A lone tyrosine sat on a helix at the heart of this site, offering both an aromatic face and a hydroxyl group. The target was a helix-turn-helix domain-containing protein from Azospirillum, possibly just one domain of it, and the binder was an antibody Fv. All structures were modelled, and computation, not measurement, decided whether a mutation strengthened, weakened or maintained binding.

Target: MGDSANGRGGKPHGEALADDMLEGAEQIGAFMGLKPRQVYHLQDKLPVFQIGAKLFARKSTIVRWIAEQEGRAAQ

Starting design: VH: QVQLVQSGAEMKKPGASVKVSCKASGYTFTDYRMHWVRQAPGQGLEWMGWISPYNGNTNYAQKFQDWVTMTRDTSINTAYMELRLRSDDTAVYYCARLIPPDSDDDDEDWGQGTLVTVSS VL: DIQMTQSPSFLSASVGDRVTITCRASQGIEHYLAWYQQKPGKAPKLLIYAADKLARGVPSRFGGSGSGTEFTLTISSLQPEDFATYYCQQLNDYPLTFGPGTKVEIK

Co-folded model of the target and the binder:
Amino acid sequence: MGDSANGRGGKPHGEALADDMLEGAEQIGAFMGLKPRQVYHLQDKLPVFQIGAKLFARKSTIVRWIAEQEGRAAQ
Amino acid sequence: QVQLVQSGAEMKKPGASVKVSCKASGYTFTDYRMHWVRQAPGQGLEWMGWISPYNGNTNYAQKFQDWVTMTRDTSINTAYMELRLRSDDTAVYYCARLIPPDSDDDDEDWGQGTLVTVSS
Amino acid sequence: DIQMTQSPSFLSASVGDRVTITCRASQGIEHYLAWYQQKPGKAPKLLIYAADKLARGVPSRFGGSGSGTEFTLTISSLQPEDFATYYCQQLNDYPLTFGPGTKVEIK
Repeated sequence: MGDSANGRGGKPHGEALADDMLEGAEQIGAFMGLKPRQVYHLQDKLPVFQIGAKLFARKSTIVRWIAEQEGRAAQ
Repeated sequence: QVQLVQSGAEMKKPGASVKVSCKASGYTFTDYRMHWVRQAPGQGLEWMGWISPYNGNTNYAQKFQDWVTMTRDTSINTAYMELRLRSDDTAVYYCARLIPPDSDDDDEDWGQGTLVTVSS
Repeated sequence: DIQMTQSPSFLSASVGDRVTITCRASQGIEHYLAWYQQKPGKAPKLLIYAADKLARGVPSRFGGSGSGTEFTLTISSLQPEDFATYYCQQLNDYPLTFGPGTKVEIK
């Protein structure tokens, strides 16, 4: 994997919008370990957003949100 | 089990406002967006918008943006739709728990409707 | 806004007939389409969701198909209780627009 960040036109890991974006309840659910139905039922509580009526989320935002939930529970 | 019970019929004049209530029971009120849909006599269905009971966020159809205000009171599991009335706003107003996009379940419920009559 | 059209606007058919109602969207909506039945004085009742999935308690004579811009509701053997107005609704983009309706009368 030595060629991903050099002068060969590689993209930053996990920071590029296309690599960080999840589209739809199926992709969001697969990333979080939830069924699509659970994603929709919880959408107002999860760090997801809509473009039109379709759901989107950033992987990085989800990870930070989970860390915040875990920190809150530890208190 | 799930019930959406709306307030009773209203008769109003143009320029007045009406506030229709929708009391939910049989489910966790904050888990589902509440939609409002209206139907003029003899006409089709028209989506007005939704409110999230969880955080109070709303999404209004642009046609209603300057005329409607949707609110909720989570202590009594009740959603409200307030509309500044014009002469062509006579309709039955429904609250509904609509199926989310790309859903794999079919839980959808409608209130009984509230007739609002606007007459000069 | 995504405009929804339905055809026919009105139909009259005999008990036992196969009935097909078409719904068209002004742009692609994938499978984000629902069908409703409404009888006079009643709230709409969900029949089909996600274009082709039958709602709980709906008779199996009802079926949905289509994707993209063209969708159909089929009643395989029309019954007297199927006298109603049928609406499609797209759920792809806000506002969540309904079709204008198709009124079905039994001969």

Numbering runs sequentially along each chain. Binder residues carry VH or VL, and unprefixed residues are the target's. The tyrosine, Tyr40, lay in a helical stretch with Arg37, His41, Gln43, Asp44 and Lys45, which faced VH. A hairpin running from Gln50 through Gly52 and Ala53 to Lys54 faced mainly VL.

## Step 1: VH Y32K

VH Y32K probably left the binder holding the target far more tightly. In CDR-H1, VH Tyr32 had packed against His41 and hydrogen-bonded to it, whereas lysine kept only the packing. Meanwhile VH Pro101 reached Ala53, and VH Asp104 bonded to the Arg37 backbone, suggesting that removing the ring let CDR-H3 settle better. This variant became the working design.

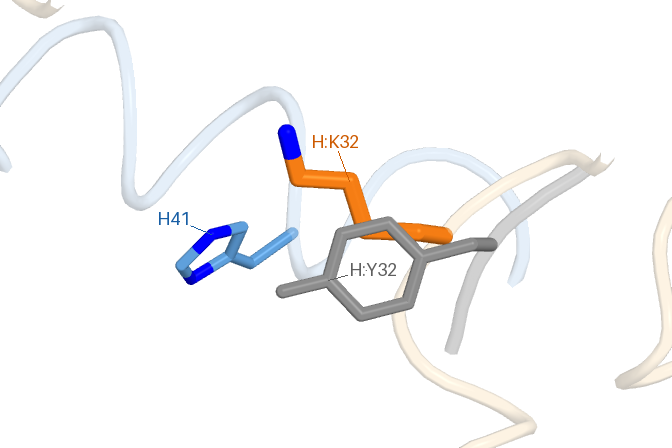
VH Y32K beside His41, with the old side chain gray, the new one orange and target residues blue. In every panel, a dashed line is a polar contact in that particular model; some don't hold up in repeat predictions, and the text doesn't count them.

## Step 2: VH P100E, VH P101L and VL Y32R

This variant was predicted to be strongly affinity-lowering. VH Glu100 stayed on Tyr40 and added a hydrogen bond to Gln43, but VH Leu101 left Tyr40, and VH Lys32 lost His41. Where VL Tyr32 had packed on Lys54, arginine brought a like charge. Repulsion and a CDR-H3 loosened by losing its prolines were both plausible causes.

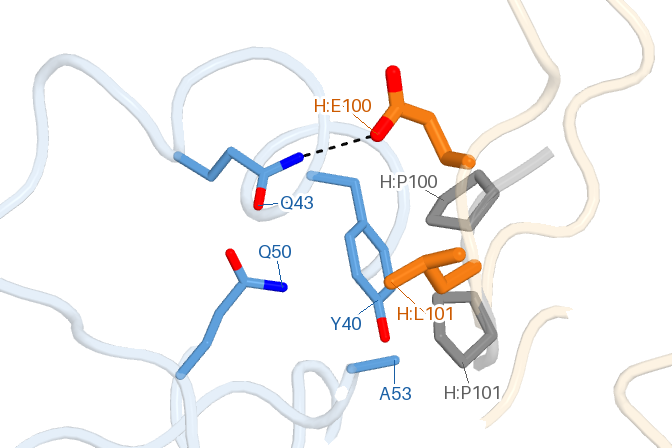
VH P100E and P101L with Tyr40, Gln43, Gln50 and Ala53.

## Step 3: VH D102I and VL N92D

Applied to the working design, this pair heavily disfavored binding in the model. VH Asp102 had hydrogen-bonded to Tyr40 and the Ala25 backbone, which an isoleucine side chain cannot do, while VL Asn92 had bonded to Ala53 through its backbone. The variant could not be placed reliably, and neither mutation could be singled out.

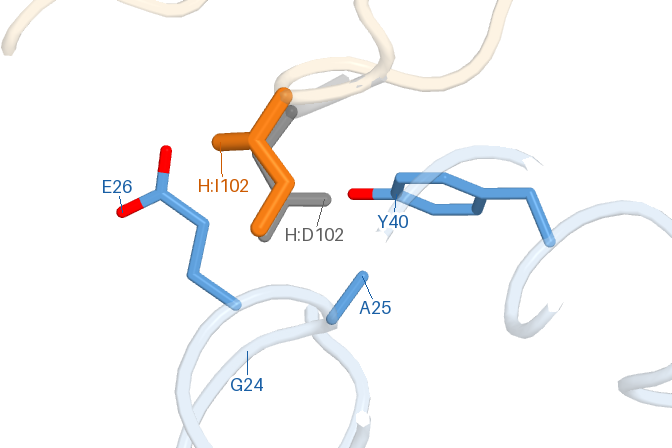
VH D102I with Gly24, Ala25, Glu26 and Tyr40.

## Step 4: VH D105P and VL N92G

Set against the working design, this variant had inferior predicted binding. VL Gly92 preserved the backbone bond to Ala53. VH Pro105, however, gave up the aspartate's packing on Arg37, and VH Asp104 lost its hold on Pro36 and Arg37. A new salt bridge from VH Asp106 to Arg37 apparently did not compensate.

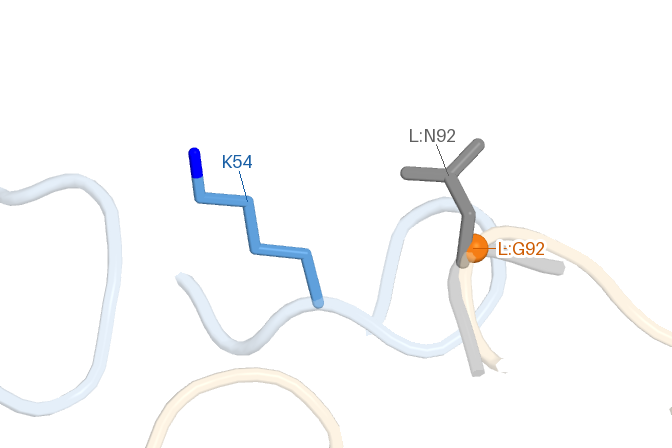
VL N92G beside Lys54.

## Step 5: VL Y94W

Benchmarked against the working design, VL Y94W ranked lower for computed binding. Both rings lay over Gly52 and Ala53, but tryptophan traded the tyrosine's hydrogen bond to Gln50 for one to the Gly52 backbone. VH Asp104 also stopped packing on Arg37. The tyrosine hydroxyl seemed better suited to this end of the hairpin.

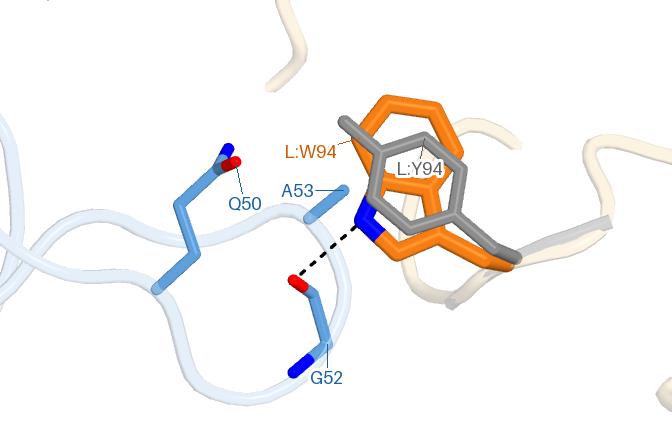
VL Y94W with Gln50, Gly52 and Ala53.

## Step 6: VH D102M, S103W and D104W

In this variant, predicted recognition of the target was far poorer. VH Asp102 and VH Asp104 had hydrogen-bonded to the target's backbone at Ala25 and Arg37, while VH Ser103 only grazed the helix. No trustworthy complex emerged, perhaps because bulky hydrophobic groups fitted this polar surface badly.

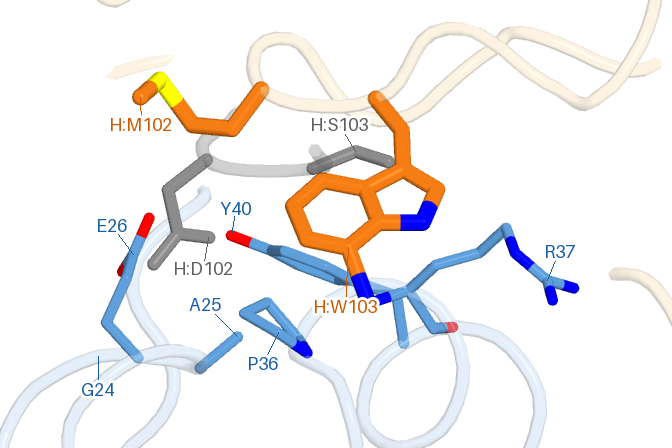
VH D102M and S103W with Ala25, Pro36, Arg37 and Tyr40.

## Step 7: VH R33Y and N55T

These mutations probably left the binder holding the target far less tightly. VH Arg33 had formed a salt bridge with Asp44 and hydrogen bonds to Gln43 and Gln50, linking helix and hairpin. VH Asn55, in CDR-H2, had merely brushed Asp44. The model found no dependable placement, and the arginine's loss was the likelier cause.

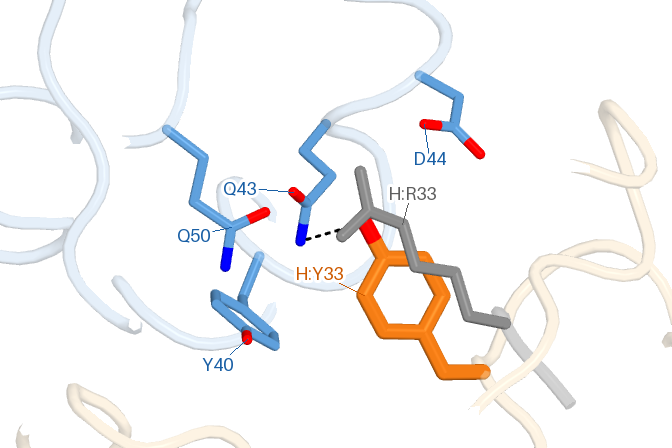
VH R33Y with Tyr40, Gln43, Asp44 and Gln50.

## Step 8: VH R33Y

On its own, VH R33Y was also predicted to be strongly affinity-lowering. The binding position was again uncertain, so this mutation sufficed to explain the previous result. Tyrosine can donate a hydrogen bond, but it offers neither a positive charge for Asp44 nor arginine's fan of donors for the glutamines.

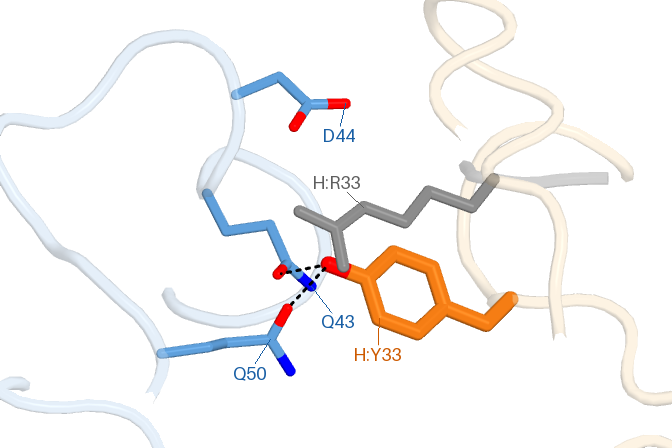
VH R33Y with Gln43, Asp44 and Gln50.

## Step 9: VH Y54K, S103M and D104M

Applied to the working design, this trio was computed to disfavor binding sharply. VH Tyr54 had rested on Asp44 and Lys45, where a lysine would meet both attraction and repulsion. The methionines removed polar groups near Arg37, including the carboxylate of VH Asp104. Without a credible complex, their separate effects remained unknown.

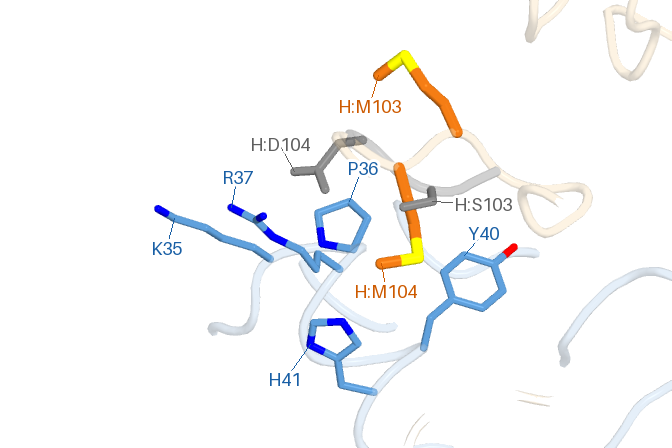
VH S103M and D104M with Pro36, Arg37, Tyr40 and His41.

## Step 10: VH R33S and VL L91M

Predicted binding for this pair was far inferior to the working design's. VL Leu91 had only skimmed Ala53, whereas serine was too short and lacked the charge to replace VH Arg33. The model gave no firm arrangement, consistent with losing the arginine's network, though the VL mutation may have contributed.

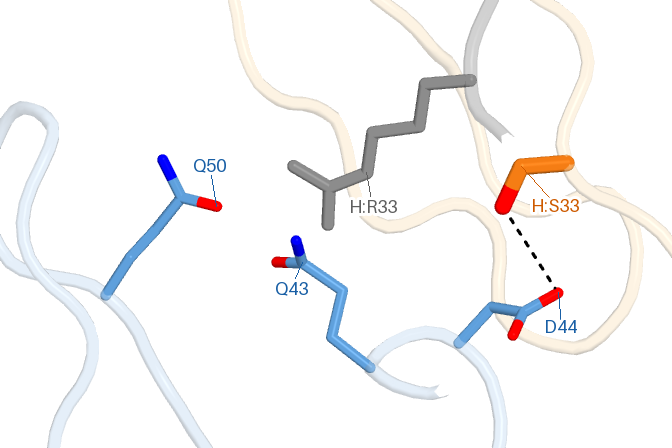
VH R33S with Gln43, Asp44 and Gln50.

## Step 11: VH K32G and P101T

This variant ranked higher for predicted binding and became the working design. VH Gly32 replaced the lysine's packing on His41 with a backbone-to-backbone hydrogen bond, and VH Thr30 bonded to Lys45. Removing the side chain may have let CDR-H1 approach more closely, although the glycine was not tested alone.

VH Thr101 gave up the proline's packing on Tyr40 and Ala53 and lightly touched Arg37, against which VH Ile99 now packed. The gain came even though VH Asp102 left Tyr40 and VH Arg97 neared the like-charged Arg37.

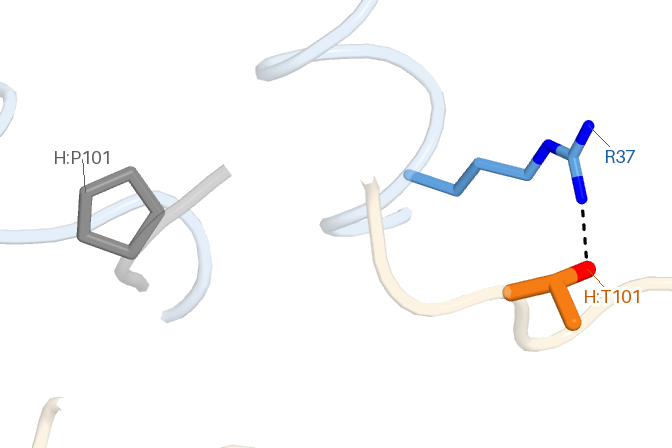
VH P101T beside Arg37, with the old binder laid onto the new pose.

## Step 12: VH G32Y and R33F

With these mutations, modelled recognition of the target was far poorer. A ring returned where VH Gly32 had bonded to His41, and phenylalanine offered nothing polar to Gln43, Asp44 or Gln50. No reliable complex formed. Since the starting design had accommodated VH Tyr32, losing the arginine was the stronger suspect.

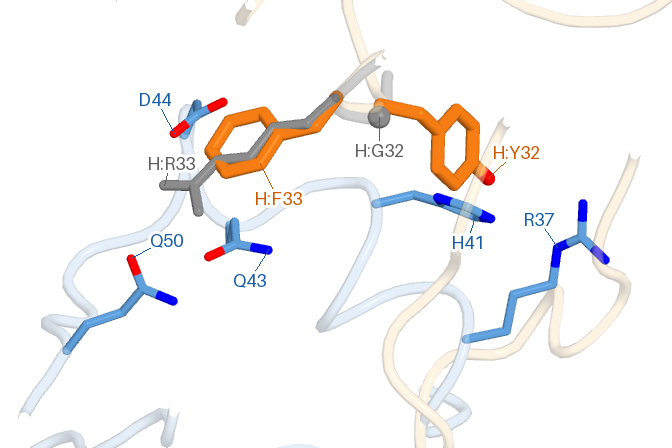
VH G32Y and R33F, laid onto the earlier design's pose, with His41, Gln43, Asp44 and Gln50.

## Step 13: VL N92F

VL N92F probably left binding about as tight as before. Like asparagine, phenylalanine packed on Lys54 and kept the backbone bond to Ala53, which needs no particular side chain. A salt bridge between VH Asp109 and Arg37 disappeared with little apparent cost. The working design stayed unchanged.

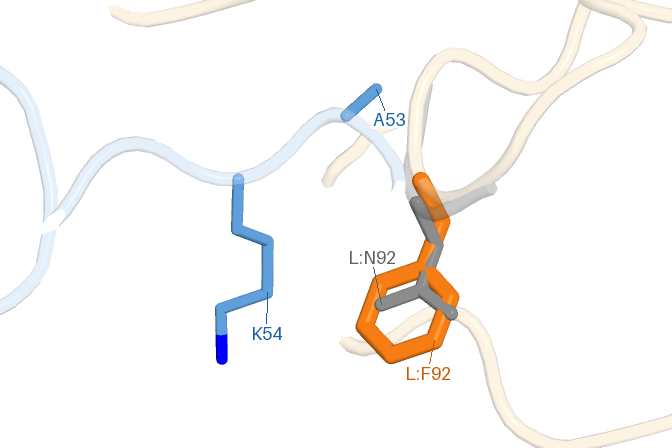
VL N92F with Ala53 and Lys54.

## Step 14: VH T28L, VH S103P and VL N92F

This combination was predicted to be affinity-enhancing and was carried forward. VH Leu28 just reached Lys45, VH Pro103 made no lasting contact, and VL Phe92 behaved as before. Elsewhere, VH Asp104 gained a salt bridge with Arg37, VL Glu30 packed on Lys54, and VL Asp93 packed on Gly52. Because VL N92F alone had been neutral, the gain probably required at least one VH mutation. Proline may have shaped CDR-H3 to present its neighboring aspartate.

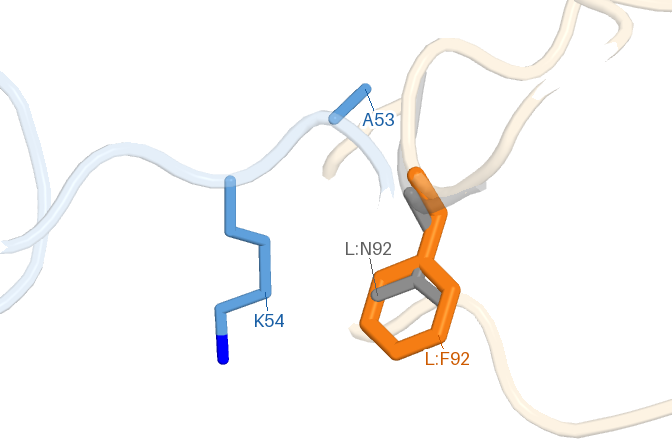
VL N92F with Ala53 and Lys54.

## Step 15: VH I99M, VH D107G and VL L91M

Applied to the working design, these mutations disfavored binding in the model. VH Met99 kept the isoleucine's contact with Tyr40 and added Arg37, while VH Gly107 and VL Met91 hardly met the target. However, VH Thr101 lost the packing it had by then on Arg37 and Tyr40, and VH Asp104 stopped packing on Arg37. The longer methionine may have displaced them, or the glycine may have slackened the loop.

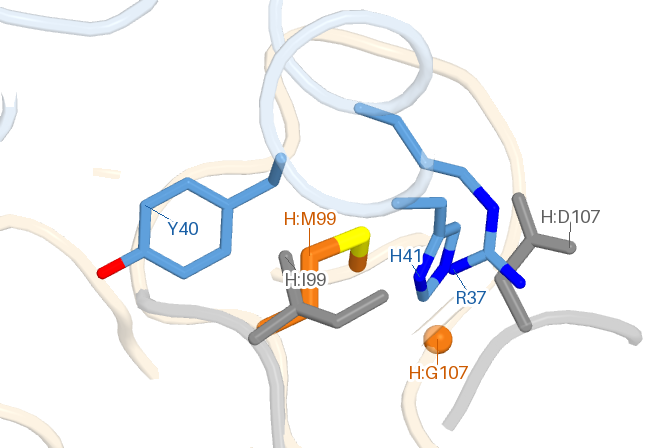
VH I99M and D107G with Arg37, Tyr40 and His41.

## Step 16: VH G32H, VH S52Y and VL Y32W

This variant's computed binding was far inferior to the working design's. Each mutation enlarged a contacting residue: VH Gly32 at His41, VH Ser52 at its hydrogen bond to Asp44, and VL Tyr32 on Lys54. Crowding was a reasonable guess, but the placement was too uncertain to locate any clash.

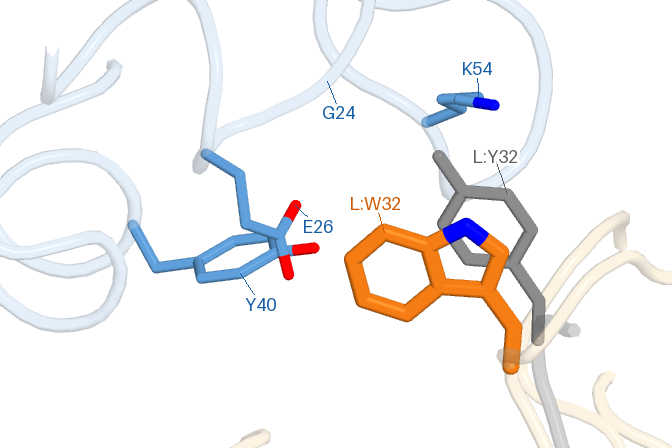
VL Y32W with Gly24, Glu26, Tyr40 and Lys54.

## Step 17: VH R33K, P100L and D104Y

Benchmarked against the working design, this variant ranked far lower for predicted binding. Lysine kept the charge of VH Arg33 but not its reach or branched donor group. Leucine replaced the rigid VH Pro100 on Tyr40, and tyrosine removed the charge that VH Asp104 offered Arg37. No convincing complex resulted, and with these mutations combined, lysine's own effect stayed unresolved.

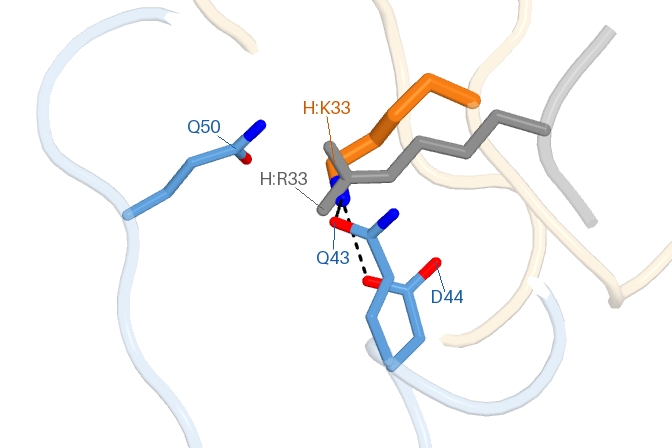
VH R33K with Gln43, Asp44 and Gln50.

## What the target wanted

The best design came from step 14 and differed from the start by VH T28L, Y32G, P101T and S103P, plus VL N92F. Its predicted binding was far better than the starting design's, and its interface was modelled with confidence.

Final design: VH: QVQLVQSGAEMKKPGASVKVSCKASGYLFTDGRMHWVRQAPGQGLEWMGWISPYNGNTNYAQKFQDWVTMTRDTSINTAYMELRLRSDDTAVYYCARLIPTDPDDDDEDWGQGTLVTVSS VL: DIQMTQSPSFLSASVGDRVTITCRASQGIEHYLAWYQQKPGKAPKLLIYAADKLARGVPSRFGGSGSGTEFTLTISSLQPEDFATYYCQQLFDYPLTFGPGTKVEIK

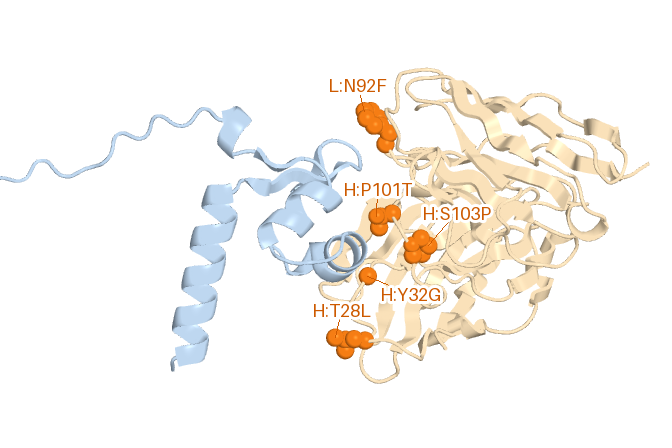
The whole final complex, with the target pale blue, the binder pale orange and side chains that differ from the start shown as orange spheres.

The predictions most clearly favored VH Arg33, bridging Gln43, Asp44 and Gln50, since every variant lacking it fared far worse. Around it, the best design placed VH Gly32 against the His41 backbone, VH Ser52 and VH Tyr54 at Asp44, and VH Ile99, VH Pro100 and VH Thr101 on Tyr40. Acidic side chains met the target's positive charges: VH Asp31 at Lys45, VH Asp104 at Arg37 and VL Glu30 at Lys54. On the hairpin, the predictions preferred tyrosine to tryptophan at VL 94, while VL 92 accepted asparagine or phenylalanine and bonded through its backbone.

Less certainly, because these mutations came in groups, the predictions argued against positive charge beside Lys54, large rings at VH 32 and VH 52, and hydrophobic replacements for VH Asp102 and VH Asp104.